The target was an LTXXQ motif family protein from Flavobacterium.

Target sequence: MKKFIALFFMIVSFSVAANAQDRQKEIAKKVQNDITALTAYIPLSDTQKVAIEKGLVMKHQNLSPELSEARKKELVKVVDHYLRAPLTQAQLQKLDANPKLVKQLVSE

Starting binder sequence: SSPAEKARLAEIRKQKRELKKLKFKDRFLTRLIAEYKEQYKEAEKALKAGVDPEAIRARLELLKEKIADAKAKKKETKEEIKETKARIKELEAQ

Here is the predicted structure of the unmutated complex.
């Protein structure tokens, strides 16, 4: 009995760790896709990319069916802030000329 | 003012912008945790009422994981806020 319980915990622990690693890889892939779409439109420095990626990671970590509309709107506002804060005025003007891309980056 | 003083003031402004971002994130995480905890309580009521026990138990486990993840992120964010505040104090004391 105790050996079966220990084996069960080991198997469950391995499955949980593997699932968490897969989720992290999927989030990184989605973040990279977003960064690729943004940089195809607006060139970014490495420092700007790192700063914007923090918001995109947060978006993909928390965007889910369990999120209420109110919390989704709040998440979108936080991600929008992370997107805009590192940008120059010229980059912000160019970003605002493409509202479809902005919506994709902050809300999808 | 000197170039060194201008650089110090610019770094203070940069750190204050970072602090504002972290406070927005912390506020979001606080409200997210509260929302998931409320959903957890509602699911517990449904389970006691005998509503679809298998589905409700799966939902409880999902919410438990989401709460734990959000709490871990909030703890990390609180540490970053503390570090950013300390950095601002150091720069202002120069």
């Amino acid at each position: 009995m105790k050996k079966f319980i220990a084996l069960f915990f080991m198997i469950v622990s391995f499955s949980v760790a593997a699932n968490a690693q897969d989720r992290q890889k999927e989030i990184a892939k989605k973040v990279q896709n977003d960064i690729t779409a943004l940089t195809a439109y607006i060139p970014l420095s490495d420092t700007q990319k790192v700063a914007i990626e923090k918001g995109l990671v947060m978006k993909h970590q928390n965007l889910s069916p369990e999120l209420s509309e109110a919390r989704k709107k709040e998440l979108v506002k936080v991600v929008d802030h992370y997107l805009r804060a590192p940008l120059t005025q010229a980059q912000l003007q160019k970003l605002d000329a493409n509202p479809k891309l902005v919506k994709q980056l902050v809300s999808e | 003012s000197s170039p060194a003083e201008k650089a110090r003031l610019a770094e203070i402004r940069k750190q204050k912008r970072e602090l504002k971002k972290l406070k927005f994130k912390d506020r979001f995480l606080t409200r997210l945790i509260a929302e998931y905890k409320e959903q957890y309580k509602e699911a517990e009521k449904a389970l006691k009422a005998g509503v679809d026990p298998e589905a409700i138990r799966a939902r409880l486990e999902l919410l438990k994981e989401k709460i734990a993840d959000a709490k871990a992120k909030k703890k990390e964010t609180k540490e970053e806020i503390k570090e950013t505040k300390a950095r601002i104090k150091e720069l202002e004391a120069q």

Every structure and binding outcome here is a prediction from a modeled interface, not a measurement.

The first mutant, E35A/K66T, seemed to diminish predicted affinity greatly. E35, on the binder's first helix, had formed a salt bridge with target R71 and hydrogen bonds with the side chain and backbone of target S68. Alanine has no carboxylate to do either job, and the mutant could not be placed reliably on the target. Binder K66, on the second helix, had only grazed target S64 and E66, so E35A was the likelier cause, although the changes were not separated.

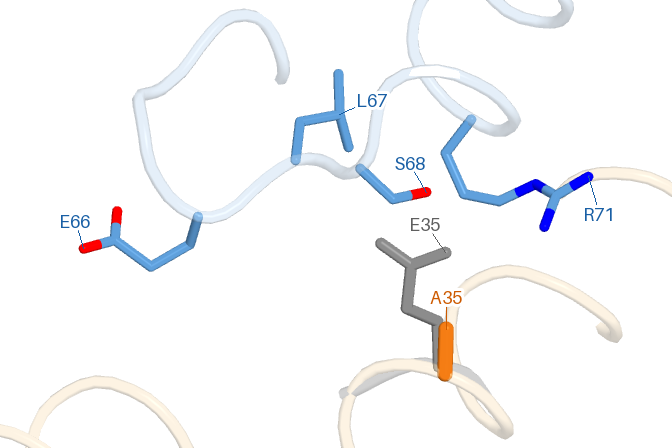
Binder E35A laid onto the earlier design's pose near target E66, L67, S68 and R71, with the old side chain gray, the new one orange and target residues blue. Dashes in these pictures mark polar contacts in a single prediction; the text counts only contacts that most of the models share.

R31Y/K66Y in the binder was expected to lower affinity for the target sharply. Binder R31 had made a salt bridge with target E74 while lying against the like-charged target R71. Tyrosine replaced a flexible, positive side chain with a neutral ring at both positions, and no dependable binding mode emerged. Either change could have been responsible.

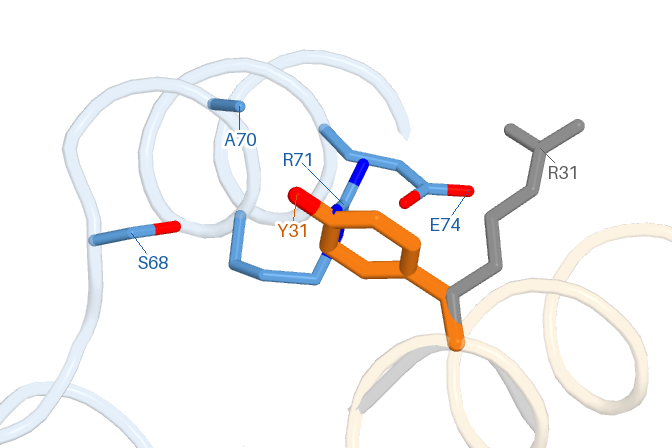
Binder R31Y laid onto the earlier design's pose near target S68, A70, R71 and E74.

Against the best design so far, still the starting sequence, K66N/K73Y was predicted to bind far more weakly. Both lysines sat on the binder's second helix, K66 brushing target S64 and E66, and K73 brushing target Q61. Such marginal contacts did not explain why the mutant's placement became uncertain. Binder K66 had changed in every mutant to this point, so it may have mattered more than its contacts suggested.

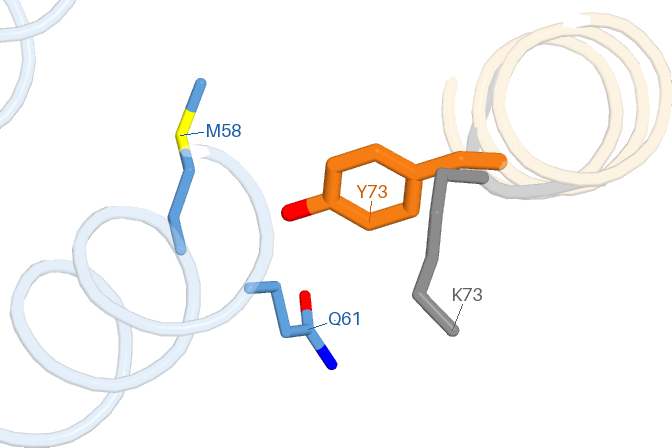
Binder K73Y laid onto the earlier design's pose near target M58 and Q61.

F24L seemed to enhance predicted affinity greatly. On the binder's first helix, F24 had rested against target H81. Leucine kept that contact and also reached target V78, while binder K20 came to lie against H81. The smaller, branched side chain probably fitted this part of the target helix better than a flat ring did, while remaining hydrophobic. F24L was carried forward.

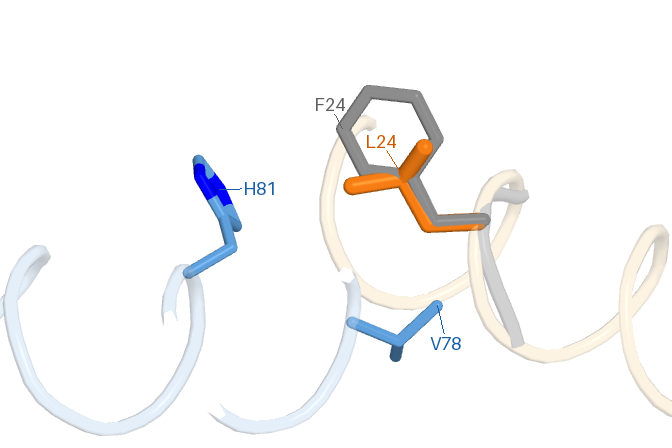
Binder F24L beside target V78 and H81.

Q39N in the binder was expected to leave affinity for the target about intact. Binder Q39 had formed a hydrogen bond with the backbone of E66 in a target loop, whereas asparagine, one methylene shorter, made no lasting contact. Binder Y36 and L62 also lost their packing against target E66, but binder R59 gained a salt bridge to it, which may have compensated. The change was not kept.

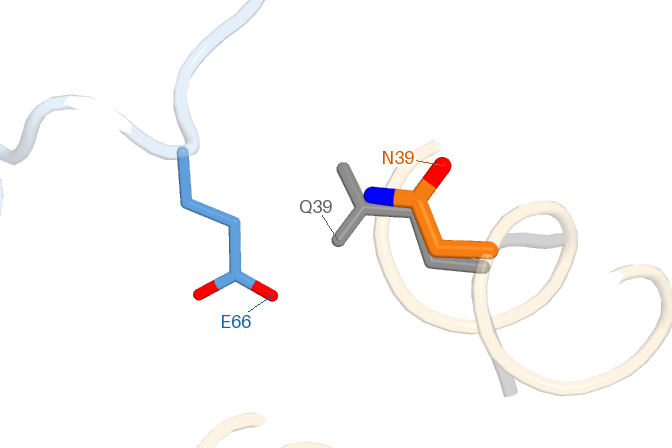
Binder Q39N beside target E66.

Compared with the best design so far, F28I was predicted to bind far more weakly. The ring of binder F28 had nestled against target N62, E74 and L75, and with isoleucine the model found no convincing arrangement of the complex. Since isoleucine is also hydrophobic, this site appeared to need the reach or flat face of the ring. F28 was retained.

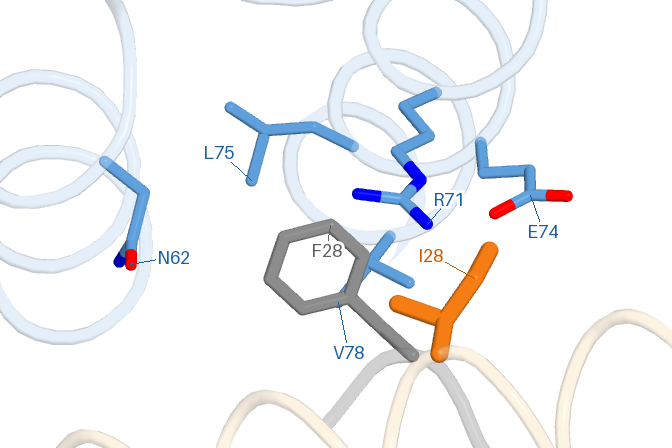
Binder F28I among target N62, R71, E74, L75 and V78.

R13E/K21T seemed to enhance predicted affinity. Binder T21 kept the packing that lysine had made against target H81 and Y82, though a backbone hydrogen bond to Y82 disappeared. Nearby, binder R17 gained a hydrogen bond to the backbone of target A85, and binder K25 and F28 settled against target Y82 and M58, respectively. Binder Y36, L62 and K66 lost their packing against target E66.

The shorter threonine may have let the first helix seat better. Binder position 13 had no persistent contact before or after, but its charge reversal could have acted indirectly, so neither change earned sole credit. Both were carried forward alongside F24L.

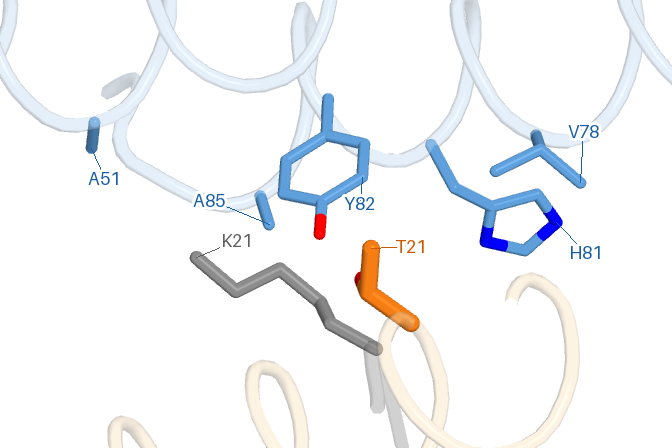
Binder K21T near target V78, H81, Y82 and A85.

R31A/E35Y in the binder was expected to lower affinity for the target markedly. Both new side chains still touched target R71, but the salt bridges to target E74 and R71 were gone, as were the hydrogen bonds to target S68. The binder shifted, and its Y35 bonded to the backbone of target E66 while its Q39 ceased to do so. Packing and a new hydrogen bond apparently could not replace the original polar network, and the mutant was discarded.

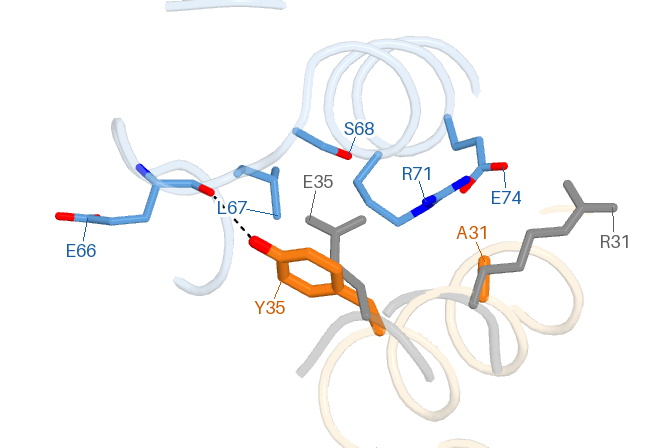
Binder R31A/E35Y near target E66, L67, S68, R71 and E74.

Relative to the best design so far, Y36K was predicted to be roughly equivalent. Binder Y36 had only skimmed target L67, and lysine made no regular contact, while binder F28 gained packing against target R71. The tyrosine ring probably contributed little at this edge of the interface. The change was not adopted.

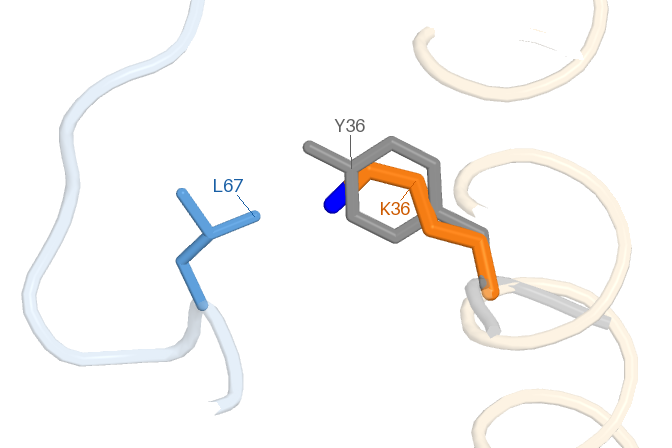
Binder Y36K beside target L67.

R17A/R31K seemed to diminish predicted affinity. Alanine lost both the packing and the backbone hydrogen bond that binder R17 had made with target A85. Binder K31, in contrast, preserved arginine's salt bridge to target E74 and its contact with target R71. The contacts therefore pointed to R17A as the more probable cause, and neither change was kept.

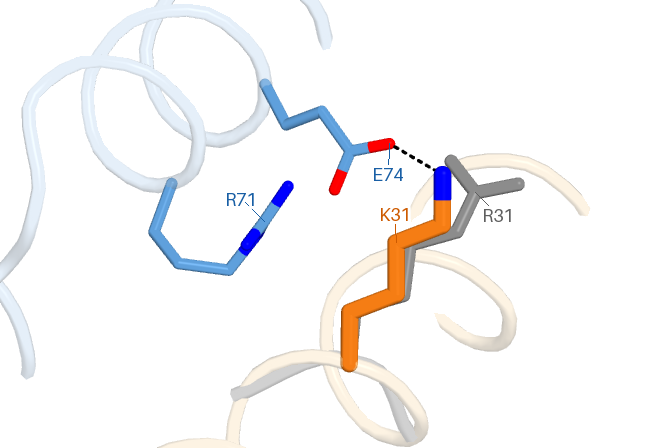
Binder R31K beside target R71 and E74.

F28I, tried again in the binder that now carried R13E/K21T, was expected to lower affinity for the target severely. Where F28 had lain against target M58, N62, E74 and L75, the binder moved so that I28 met target Q24, I27, A28 and V57. Binder R17 lost its bond to target A85, and binder K20 and T21 left target H81. This suggested that the ring helped to locate the whole helix, and F28 stayed.

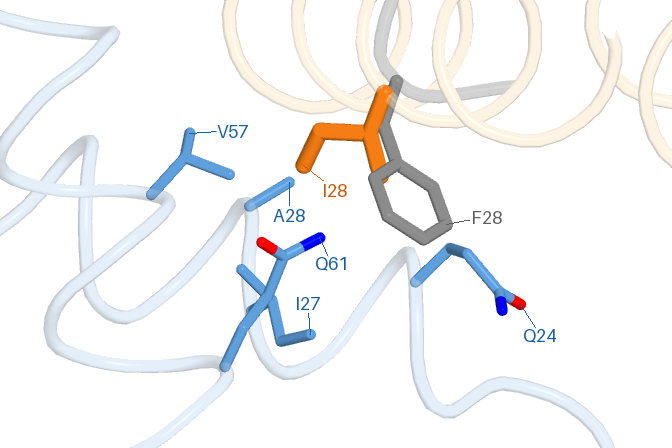
Binder F28I, with the old binder laid onto the new pose, near target Q24, I27, A28 and V57.

Set against the best design so far, V51I was predicted to bind about equally well. This position lay in a binder loop, where neither valine nor isoleucine engaged the target consistently. The extra methylene presumably had no target surface to cover, and valine was retained.

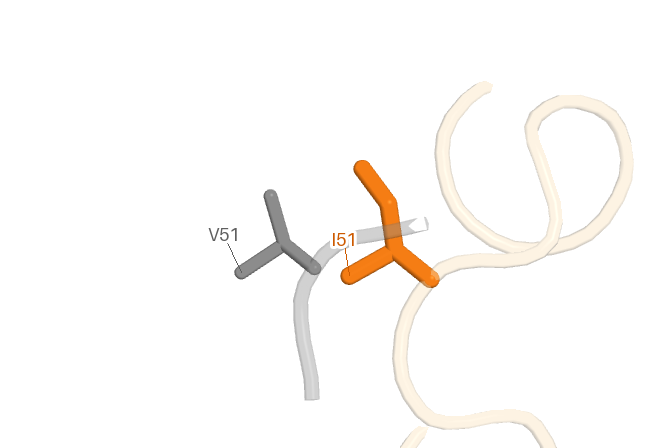
Binder V51I, with no target residue close enough to be drawn.

F28R/E35V seemed to diminish predicted affinity drastically. Arginine brought a charge to the partly hydrophobic site around target M58 and L75, and valine could not reproduce glutamate's polar bonds to target S68 and R71. Either might have explained why the mutant had no well-defined position on the target. Both changes were dropped.

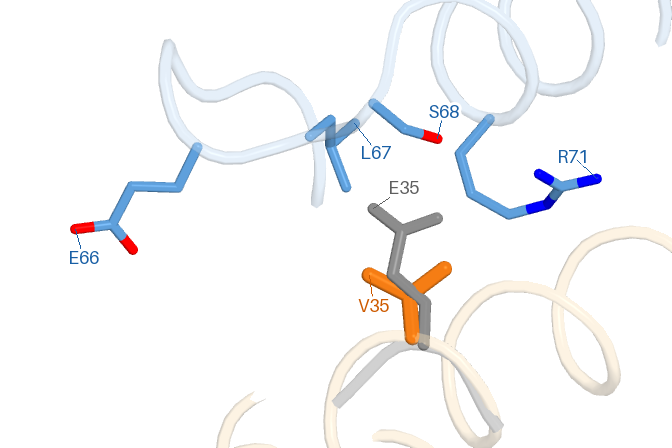
Binder E35V laid onto the earlier design's pose near target E66, L67, S68 and R71.

R31D in the binder was expected to leave affinity for the target essentially intact. Arginine had paired with target E74 while sitting close to the positive target R71. Aspartate touched both, losing the salt bridge and facing a like charge at E74 instead. Binder F28 gained contact with target R71, whereas binder E35 lost its packing against target S68 and binder Q39 its bond to target E66.

Between oppositely charged neighbors, either charge probably met both attraction and repulsion. R31D was not kept, but it implied that the salt bridge to target E74 was dispensable.

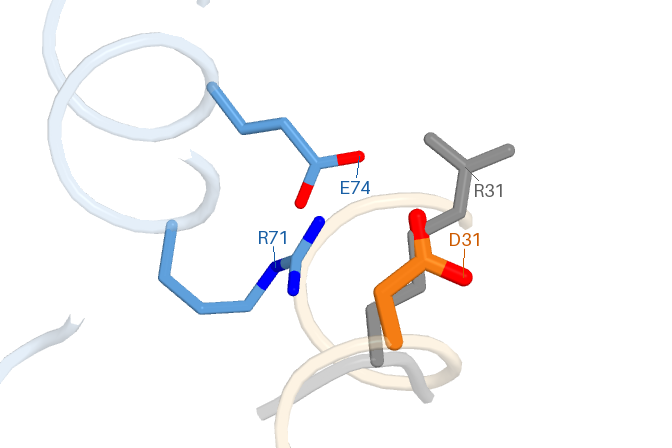
Binder R31D beside target R71 and E74.

In comparison with the best design so far, L24F/R31L was predicted to be weaker. Binder L31 lay against target R71 and E74 without a salt bridge, and binder F24 touched target H81 as leucine had. Because F24L alone had helped and position 31 had tolerated aspartate, the returning ring was the stronger suspect, although leucine between charged neighbors may also have carried a cost. The mutant was set aside.

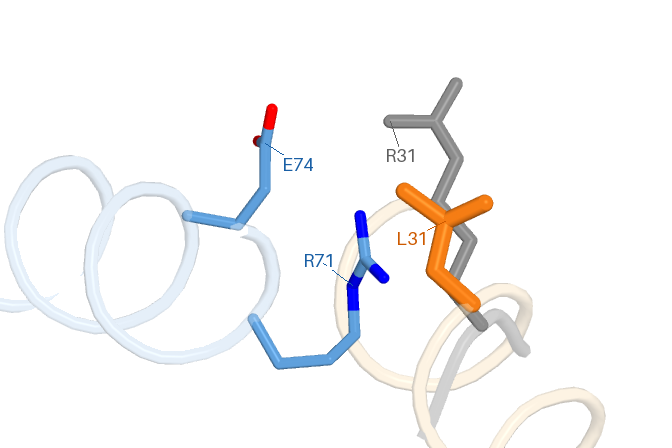
Binder R31L beside target R71 and E74.

L32Y/E35H seemed to diminish predicted affinity greatly. Binder L32 had made only glancing contact with target N62, L67 and R71. Tyrosine packed against N62 and L67 and formed a hydrogen bond with N62, and binder Y36 also met L67. Binder H35 still touched target R71 and bonded to the backbone of target E66, but lacked glutamate's salt bridge and its hydrogen bonds to target S68. Those losses plausibly outweighed the added contacts, and neither change was kept.

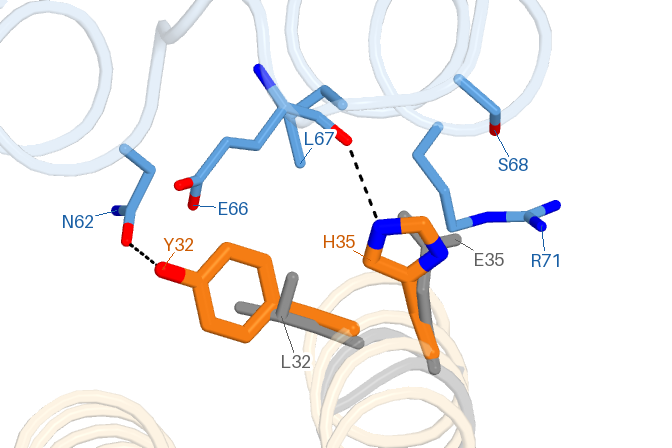
Binder L32Y/E35H, with the old binder laid onto the new pose, near target N62, E66, L67, S68 and R71.

F28R/E35T in the binder was expected to lower affinity for the target steeply. Unlike valine, threonine offers a hydroxyl, but it is shorter than glutamate and has no charge to pair with target R71. With the ring at binder position 28 again replaced by arginine, no trustworthy complex emerged. The two effects could not be disentangled, and the mutant was rejected.

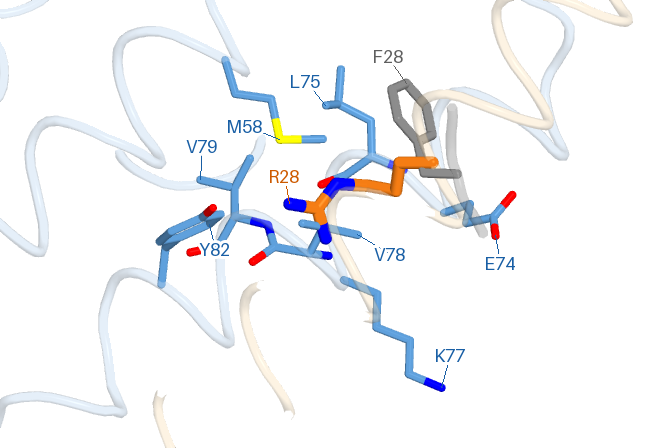
Binder F28R laid onto the earlier design's pose near target M58, E74, L75, V78 and Y82.

Beside the best design so far, R17Y was predicted to be about equivalent. Tyrosine kept binder R17's packing against target A85 and exchanged the hydrogen bond to that residue's backbone for a hydrogen bond and packing with target H81. Together with the alanine mutant, this suggested that position 17 benefited from a large side chain able to form hydrogen bonds, charged or not. Arginine remained.

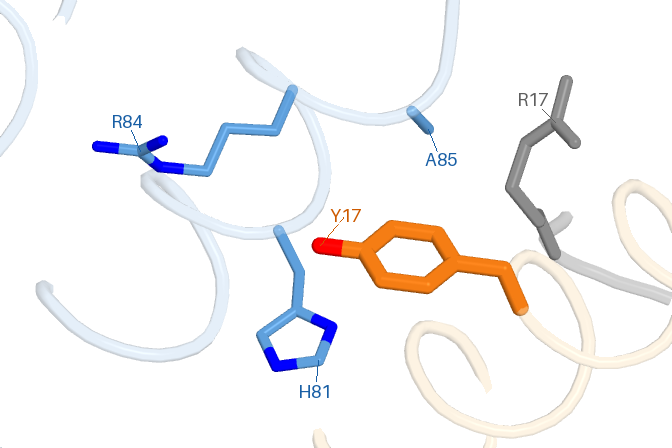
Binder R17Y near target H81, R84 and A85.

T21K/L24F seemed to diminish predicted affinity sharply. Binder K21 still lay against target H81 and Y82, but F24 lost leucine's contact with H81 and scarcely reached target V78. Binder R17, K20 and K25 lost their respective interactions with target A85, H81 and Y82, while binder Y36 and K66 returned to target E66. The larger side chains may have kept this end of the helix from seating. Since the mutant differed from the start only by R13E, that change alone evidently could not sustain the gains, and T21 and L24 were retained.

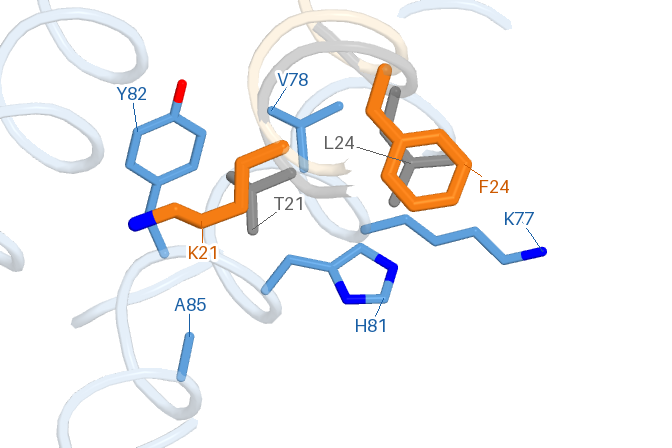
Binder T21K/L24F near target K77, V78, H81, Y82 and A85.

The best design overall carried R13E/K21T/F24L. It was predicted to bind far more strongly than the starting design, and its interface was modeled with confidence.

Final binder sequence: SSPAEKARLAEIEKQKRELKTLKLKDRFLTRLIAEYKEQYKEAEKALKAGVDPEAIRARLELLKEKIADAKAKKKETKEEIKETKARIKELEAQ

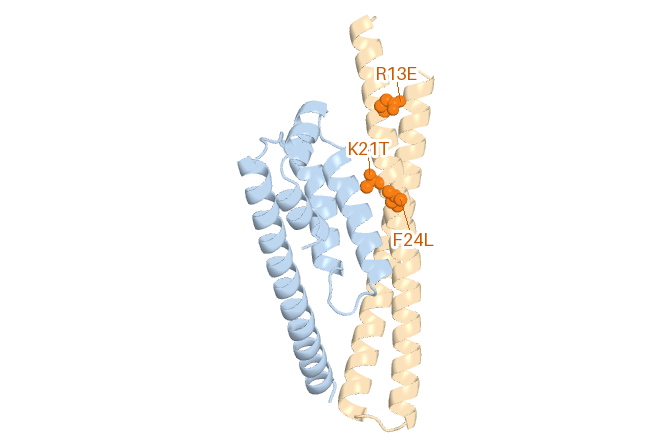
The whole final complex, with the target pale blue, the binder pale orange and the side chains that differ from the start as orange spheres.

For this target, the predictions favored an interface carried mainly by one face of the binder's first helix. At its center they favored the aromatic F28 against target M58, N62, E74 and L75. Toward one end they favored the carboxylate of E35, bonded to target S68 and R71, although E35 was never changed alone. Toward the other they favored compact side chains facing the target helix around H81 and Y82: leucine at binder position 24 and, less certainly, threonine at 21. Binder K20 and K25 packed alongside, and either arginine or tyrosine at position 17 reached target A85.

The predictions were more permissive at binder position 31, which accepted arginine or aspartate, and at 36, 39 and 51, which each tolerated the one replacement tried. They argued against isoleucine at 28 and phenylalanine at 24 and, from combined changes only, against arginine at 28, alanine at 17 and replacing E35 or K66. Extra contacts nearby did not rescue predicted binding in any mutant that gave up the ring at 28 or the carboxylate at 35.